The target is a DUF2794 domain-containing protein from Maricaulis.

Target sequence: MQSLSPFAKRKPDPVMWNRRELDAILRVYGRFVAQGEWKDYAIDGLRTEAVFSIFRRASEVPMFTVVKTPADTNRQGQYKVIAMSGQILKRGNDLTQVMKVFEKKKFQVID

Starting nanobody, numbered sequentially along the chain: EVQLVESGGGVVQPGGSLRLSCVASRILSRSSLMAWYRQTPGNQRDWLATITYDGKTAYADSVKGRFTVSRDNAKNTVYLQMNSLRPEDTALYYCRDLLREYWGQGTLVTVSS

Predicted complex (target, then binder):
């Protein structure tokens, strides 16, 4: 069985991170990996958002999730960082500024 | 748009158990990160548990060991098994897709003797 209908439409393309966005995220991610704080990541494209999931040591649930939702650009901003509890830690339209949430002292490792 | 409907709340005695359900109106993506919350009058919603698509979980300290979150992806359903219930567990319980900022109406759990 090929197509169910000659008029069936393919699914819309998912929202994806571009190279500049990934560079901004991975710059921060790389610092925390080098410190041994973050172990892994996953990248997913969904219908309405792109997702970058960050896994801390031994954690089985993402400790942090960076989300791009283009539909929110004219609201509170298309980028946000979410803790595993669902708390939004920072949001805005400038991903580099949003990622600076991880520069707060509560996320820093002494030496 | 995904809509979430919680059910399974009710009245139960201390020490009892309930299983809450959260049914999604559409197939949840494999990236979905589902969570349960509860709210008492006059307070903010408290996070209880989070579950990934492949079944990995995390719990708030207040419910660890007593509550278990699970999911059946074929049924687009997330569950919260609540054991050893106490009067302070009395609350309106909500589920949520953490990537979205949408809340359902909740399901009420009352624990009273």
């Amino acid at each position: 069985m090929q197509s169910l209908s000659p008029f069936a439409k393919r699914k819309p393309d998912p929202v994806m991170w571009n190279r500049r966005e990934l560079d901004a995220i991975l710059r921060v991610y790389g610092r925390f990996v080098a410190q041994g704080e973050w172990k892994d990541y996953a990248i997913d494209g969904l219908r309405t958002e792109a997702v970058f999931s960050i896994f801390r040591r031994a954690s089985e649930v993402p400790m942090f999730t960076v989300v791009k939702t283009p539909a929110d650009t004219n609201r509170q901003g298309q980028y946000k960082v979410i803790a595993m509890s669902g708390q939004i830690l920072k949001r805005g339209n400038d991903l580099t500024q949003v990622m600076k949430v991880f520069e707060k002292k509560k996320f820093q490792v002494i030496d | 748009e995904v809509q979430l409907v919680e059910s399974g709340g009710g009245v139960v005695q201390p020490g009892g158990s309930l299983r809450l359900s959260c049914v999604a109106s559409r197939i949840l993506s494999r990236s979905s990160l589902m969570a349960w919350y509860r709210q008492t009058p006059g307070n903010q919603r408290d996070w209880l548990a989070t579950i990934t698509y492949d079944g990995k979980t995390a719990y708030a300290d207040s419910v660890k060991g007593r509550f278990t979150v699970s999911r059946d992806n074929a049924k687009n359903t997330v569950y919260l098994q609540m054991n050893s219930l106490r009067p302070e567990d009395t609350a309106l319980y909500y589920c949520r897709d953490l990537l979205r900022e949408y809340w359902g109406q909740g399901t009420l759990v009352t624990v009273s003797s």

All structures and outcomes here are computed predictions rather than measurements.

## Mutant 1: Thr50 to Tyr

The binder's Thr50, in CDR2, rests against target Val61 and hydrogen-bonds to the backbone of target Met84. Our model suggests that Thr50 to Tyr severely hinders recognition of the target. No reliable complex emerges, perhaps because the ring is too large for this spot. The starting design remains the baseline.

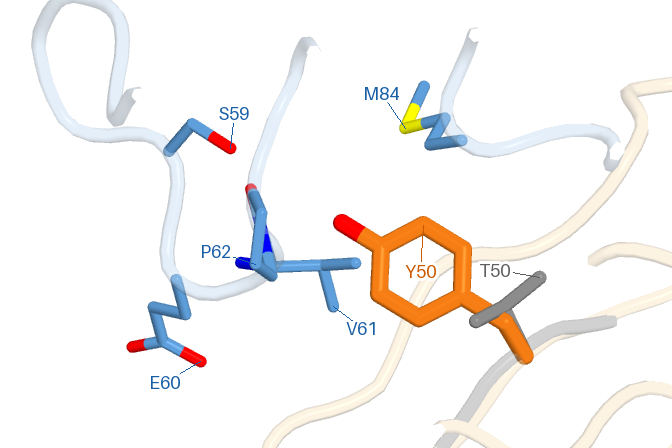
Thr50 to Tyr is overlaid on the earlier pose, with the old side chain gray, the new one orange, and target residues, including Val61 and Met84, blue. Dashes in these pictures mark polar contacts in a single prediction; only those that persist from model to model count as bonds in the text.

## Mutant 2: Ser29 to Thr, Ser31 to Thr

In the binder's CDR1, Ser29 grazes target Leu46, while Ser31 touches and hydrogen-bonds to target Asp44. Changing both to threonine is predicted to hurt binding. Thr29 has no lasting contact, and Thr31 trades Asp44 for Leu46. The added methyl groups may fit awkwardly, though either could be responsible. Neither is kept.

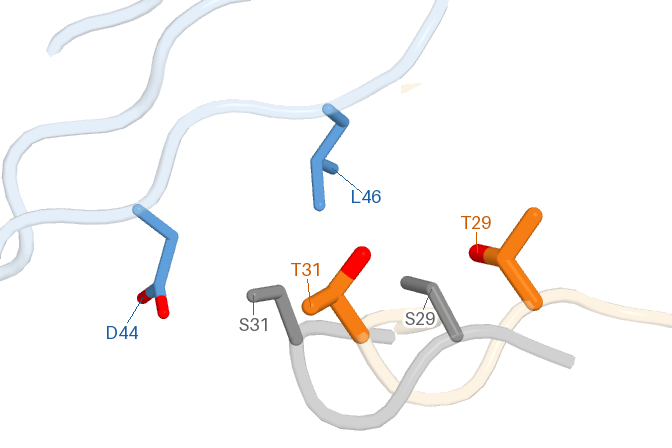
Ser29 to Thr and Ser31 to Thr appear with target Asp44 and Leu46.

## Mutant 3: Leu99 to Ala

The binder's Leu99, in CDR3, lies against target Val51, and its backbone hydrogen-bonds to target Lys80. Leu99 to Ala is expected to leave the binder holding the target far less tightly. No convincing bound arrangement is found. Alanine retains the backbone groups, so the missing hydrophobic bulk is the likely cause. Leucine stays.

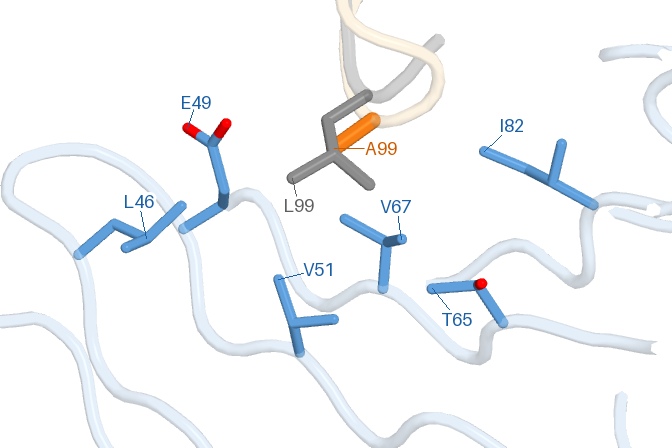
Leu99 to Ala is shown with target Val51, Thr65 and Val67.

## Mutant 4: Glu101 to Asp

Glu101, in CDR3, forms salt bridges with target Lys80 and Arg91 but also sits near the negative charge of target Asp72. Put simply, Glu101 to Asp makes this binder stick more tightly in the prediction.

Asp101 has no persistent partner. Elsewhere, binder Ser29 settles against target Leu46, and binder Arg96 gains a hydrogen bond to the backbone of target Gly86. These gains, with less charge repulsion, may outweigh the lost bridges in this setting. This mutant becomes the baseline.

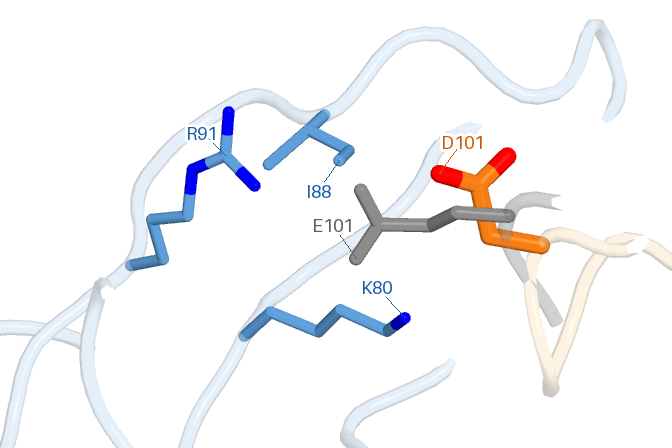
Glu101 to Asp appears with target Lys80, Ile88 and Arg91.

## Mutant 5: Leu99 to Phe

In the new baseline, binder Leu99 keeps its backbone hydrogen bond to target Lys80. The phenylalanine variant is predicted to bind much worse. Phe99 preserves that bond and touches target Val51, Thr65 and Val67, so the contacts alone do not explain the loss. The rigid ring may strain the loop's fit, and it is not kept.

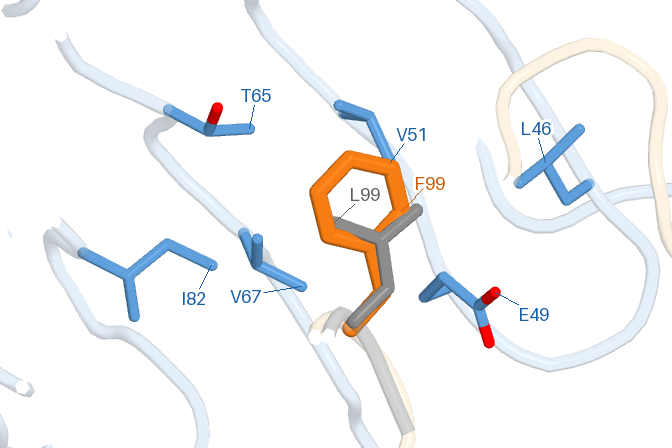
Leu99 to Phe is drawn with target Val51, Thr65 and Val67.

## Mutant 6: Ser31 to Ala, Leu98 to Asn

Binder Ser31 hydrogen-bonds to target Asp44, and Leu98 in CDR3 covers target Gly86. With Ser31 to Ala and Leu98 to Asn, computed binding worsens sharply.

Ala31 touches target Val51 instead of Asp44, and Asn98 still meets Gly86. Binder Ala58 gains contact with target Met84, and binder Leu99 with target Glu49 and Val67. Burying a polar amide in place of leucine could be costly, but the two effects are not separated. The baseline stands.

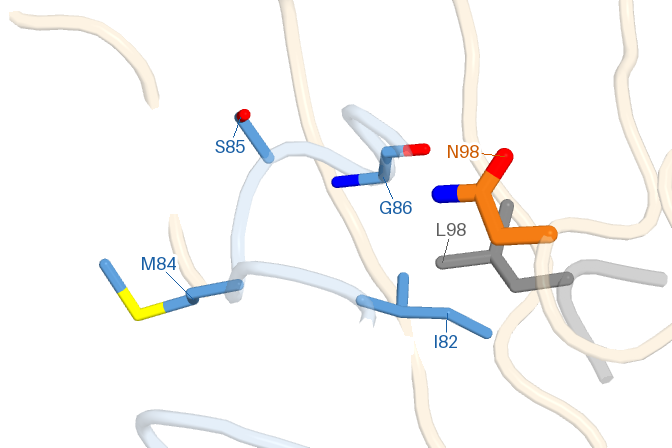
Leu98 to Asn appears with target Met84, Ser85 and Gly86.

## Mutant 7: Leu98 to Ile, Arg100 to Trp

Within CDR3, Leu98 contacts target Gly86, and Arg100 lies along target Glu49 in a salt bridge. Our model suggests that these replacements greatly hinder recognition. The binder cannot be placed with confidence. Tryptophan cannot supply the positive charge, and isoleucine branches closer to the backbone, so either may contribute. Both are dropped.

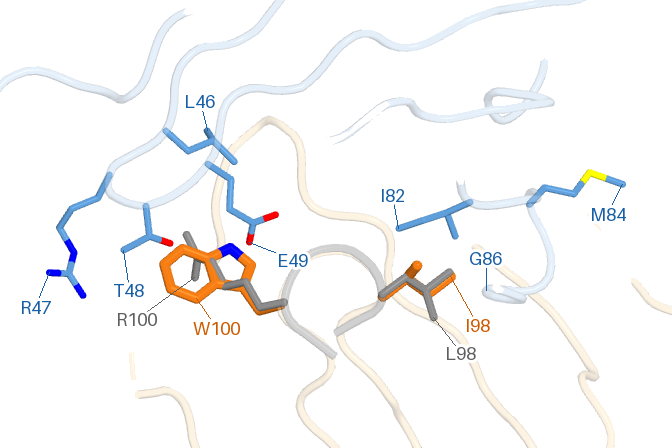
Leu98 to Ile and Arg100 to Trp are shown with target Thr48, Glu49 and Gly86.

## Mutant 8: Leu99 to Ile, Arg100 to Lys

Binder Leu99 bonds through its backbone to target Lys80, while binder Arg100 pairs with target Glu49. This double change is predicted to help binding.

Ile99 keeps the backbone bond and nestles against target Glu49, Thr65 and Val67. Lys100 retains the salt bridge and adds a hydrogen bond to target Thr48, although binder Ser31 loses its bond to target Asp44. The pair plausibly refines the fit while preserving hydrophobicity and charge. Both replacements enter the baseline.

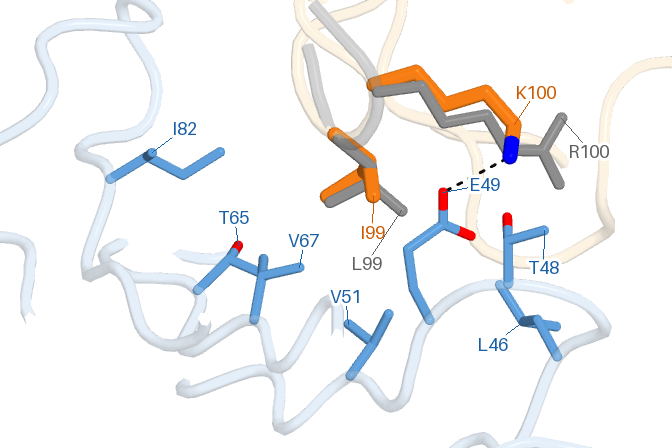
Leu99 to Ile and Arg100 to Lys appear with target Thr48, Glu49, Thr65 and Val67.

## Mutant 9: Ser29 to Asn, Thr57 to Gln, Ile99 to Leu

On the binder, Ser29 touches target Leu46, Thr57 in CDR2 brushes target Val61, and Ile99 contacts target Glu49, Thr65 and Val67. The three replacements are expected to leave the binder attached far less tightly.

Asn29 and Gln57 keep the same partners, while Leu99 shifts its side chain to target Val51. At target Asp44, binder Ser31 regains its hydrogen bond, but binder Arg30 loses a salt bridge. That loss or the altered packing at 99 could be responsible. The baseline is unchanged.

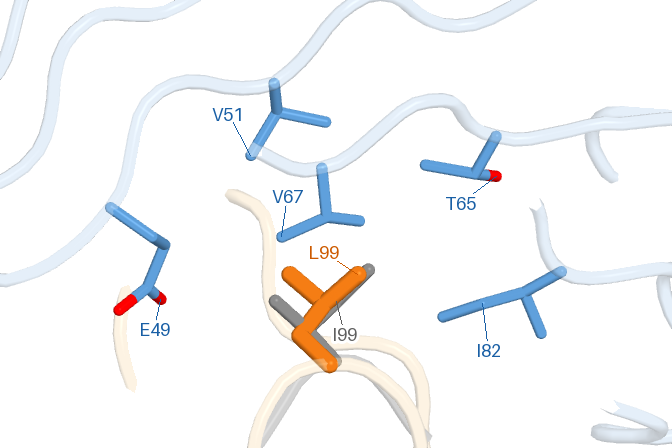
Ile99 to Leu is drawn with target Glu49, Val51, Thr65 and Val67.

## Mutant 10: Leu33 to Arg, Ile99 to Ala

Leu33 in CDR1 rests on target Pro62, and binder Ile99 on target Glu49, Thr65 and Val67. In short, the two replacements make the modelled binder stick far less tightly. No dependable complex results. Ala99 was already damaging alone in mutant 3, so we cannot tell what the charge at 33 adds. Neither is retained.

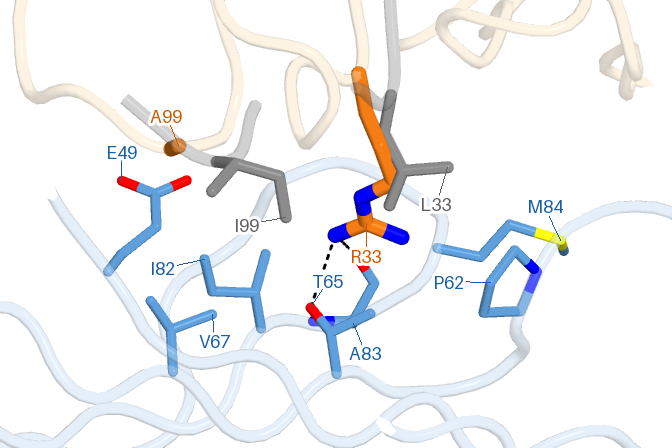
Leu33 to Arg and Ile99 to Ala appear with target Pro62, Thr65 and Val67.

## Mutant 11: Leu33 to Phe

Binder Leu33 makes a nonpolar contact with the ring of target Pro62. For the phenylalanine variant, the prediction is much worse binding. Phe33 still touches Pro62 and also reaches target Thr65. The contacts offer no clear explanation, though a larger side chain may disturb the surrounding fit. Leucine stays.

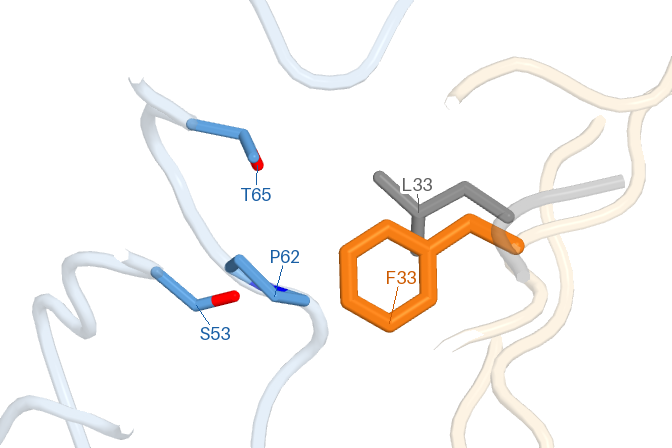
Leu33 to Phe is shown with target Ser53, Pro62 and Thr65.

## Mutant 12: Thr52 to Asp, Lys56 to Phe

In CDR2, Thr52 touches target Val61, while Lys56 lies along target Ser59 and Glu60 and hydrogen-bonds to the backbone of target Ala58. With these replacements, predicted binding worsens.

Both new residues keep the packing, but the hydrogen bond disappears. The binder's own Ala58 loses target Val61, while its Ile99 gains target Val51. The missing bond, or a more negative loop near Glu60, may account for the decline. Both replacements are discarded.

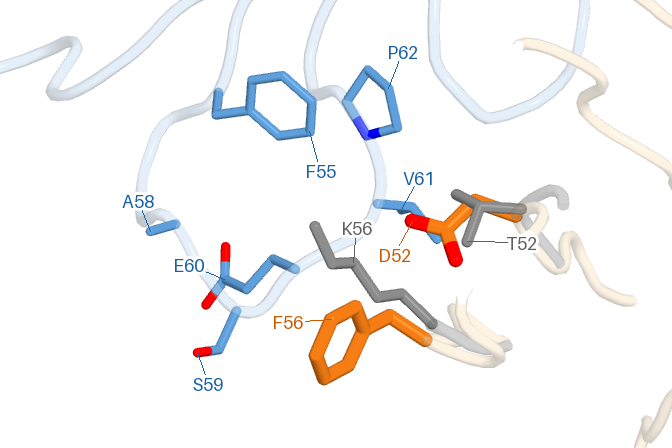
Thr52 to Asp and Lys56 to Phe appear with target Ala58, Ser59, Glu60 and Val61.

## Mutant 13: Thr50 to Ile, Ala58 to Ile

Binder Thr50 hydrogen-bonds to the backbone of target Met84, and binder Ala58, also in CDR2, touches target Val61 and Met84. Our model suggests that two isoleucines here strongly hinder recognition. No trustworthy binding geometry is found. Isoleucine lacks threonine's hydroxyl, and both replacements add bulk where space may be limited. The baseline stands.

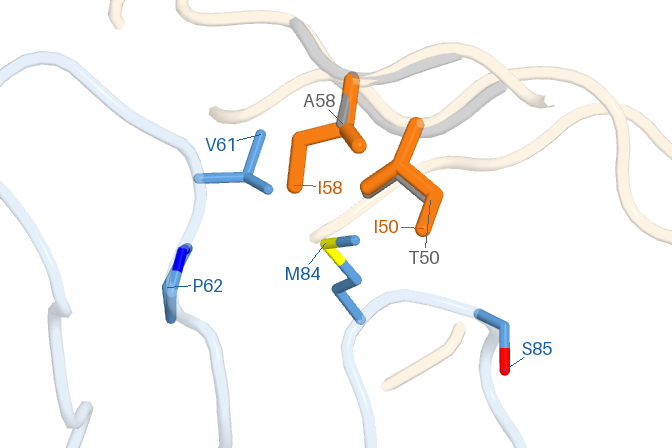
Thr50 to Ile and Ala58 to Ile are overlaid on the earlier pose beside target Val61 and Met84.

## Mutant 14: Arg26 to Trp, Ser31 to Ala, Asp101 to Glu

On the binder, Arg26 in CDR1 has no stable target contact, Ser31 touches target Asp44, and Asp101 skims target Lys80 and Ile88. The triple change helps binding, by our calculation.

Trp26 also lacks a steady partner. Ala31 fits against target Asp44, Leu46 and Val51, a partly hydrophobic patch that should suit a methyl group. Glu101 restores the salt bridges to target Lys80 and Arg91, again near target Asp72, and binder Arg96 loses its bond to target Gly86. Since aspartate was favored in mutant 4, we cannot assume that the bridges explain the gain. All three replacements join the baseline.

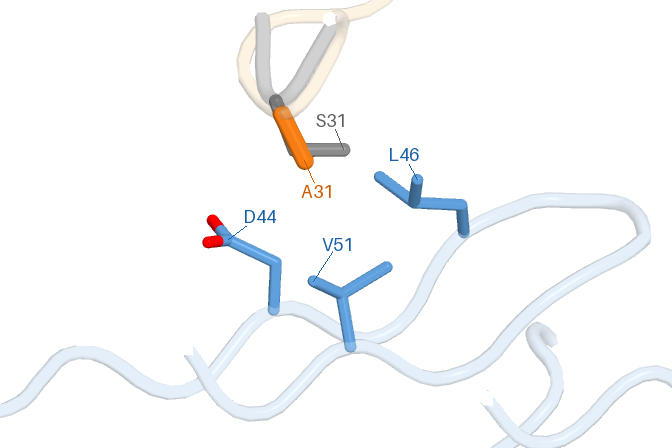
Ser31 to Ala is drawn with target Asp44, Leu46 and Val51.

## Mutant 15: Arg96 to Lys

Arg96, in CDR3, now only grazes target Gly86. Arg96 to Lys is expected to leave the binder holding on about as tightly. Lys96 makes the same faint contact with the same charge, which probably explains the small effect. The baseline keeps arginine.

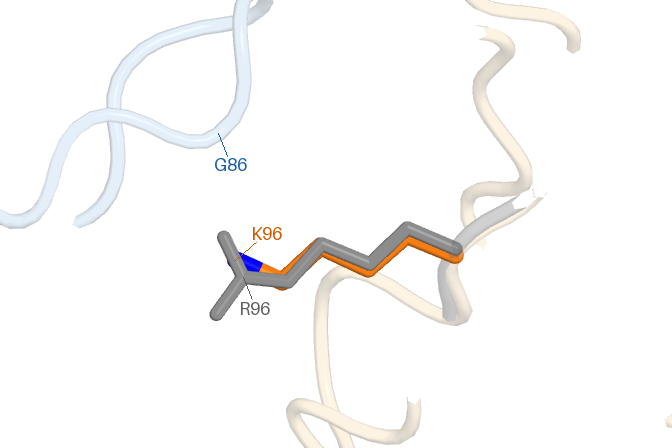
Arg96 to Lys appears beside target Gly86.

## Mutant 16: Leu33 to Tyr

Binder Leu33 still sits against target Pro62. Put simply, Leu33 to Tyr is predicted to make this binder stick much less tightly. Tyr33 keeps Pro62, touches target Thr65 and hydrogen-bonds to target Ser53. Binder Glu101 gains target Ile88, while binder Ser29 loses target Leu46. As with phenylalanine, the ring may be too bulky despite its added contacts. Leucine stays.

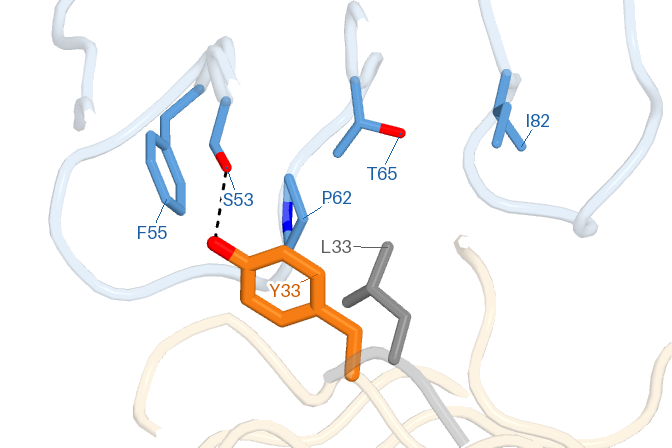
Leu33 to Tyr is shown with target Ser53, Pro62 and Thr65.

## What this target wants

The best design is mutant 14, predicted to bind far better than the start. It carries Arg26 to Trp, Ser31 to Ala, Leu99 to Ile and Arg100 to Lys.

Final sequence: EVQLVESGGGVVQPGGSLRLSCVASWILSRASLMAWYRQTPGNQRDWLATITYDGKTAYADSVKGRFTVSRDNAKNTVYLQMNSLRPEDTALYYCRDLIKEYWGQGTLVTVSS

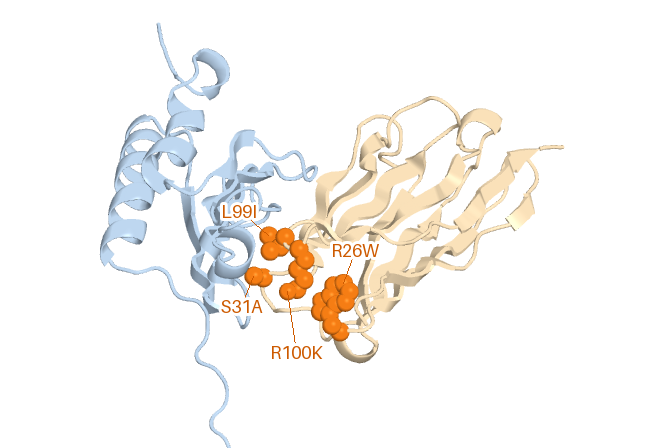
The final complex shows the target in pale blue and the binder in pale orange, with side chains that differ from the start as orange spheres.

In the binder's CDR3, the predictions favor a medium aliphatic residue at 99, near target Val67, and a positive charge at 100, facing target Glu49. Isoleucine with lysine is the best pair tried. Binder Leu98 is worth keeping over target Gly86, though it is never changed alone. Both acidic residues at binder position 101 appear in improved designs, and position 96 accepts arginine or lysine.

In CDR1 and CDR2, the predictions favor compact side chains: Leu33 on target Pro62, Thr50 bonding to the backbone of target Met84, Thr52 and Ala58 on target Val61, and, in the final combination, Ala31. Binder Lys56 adds a positive charge beside target Glu60. Framework Tyr37 and Trp47 contact target Ser85 but remain untested.

The predictions argue against aromatic rings at binder positions 33, 50 and 99, and against alanine at 99. Side chains of suitable size and chemistry appear to matter more here than extra contacts.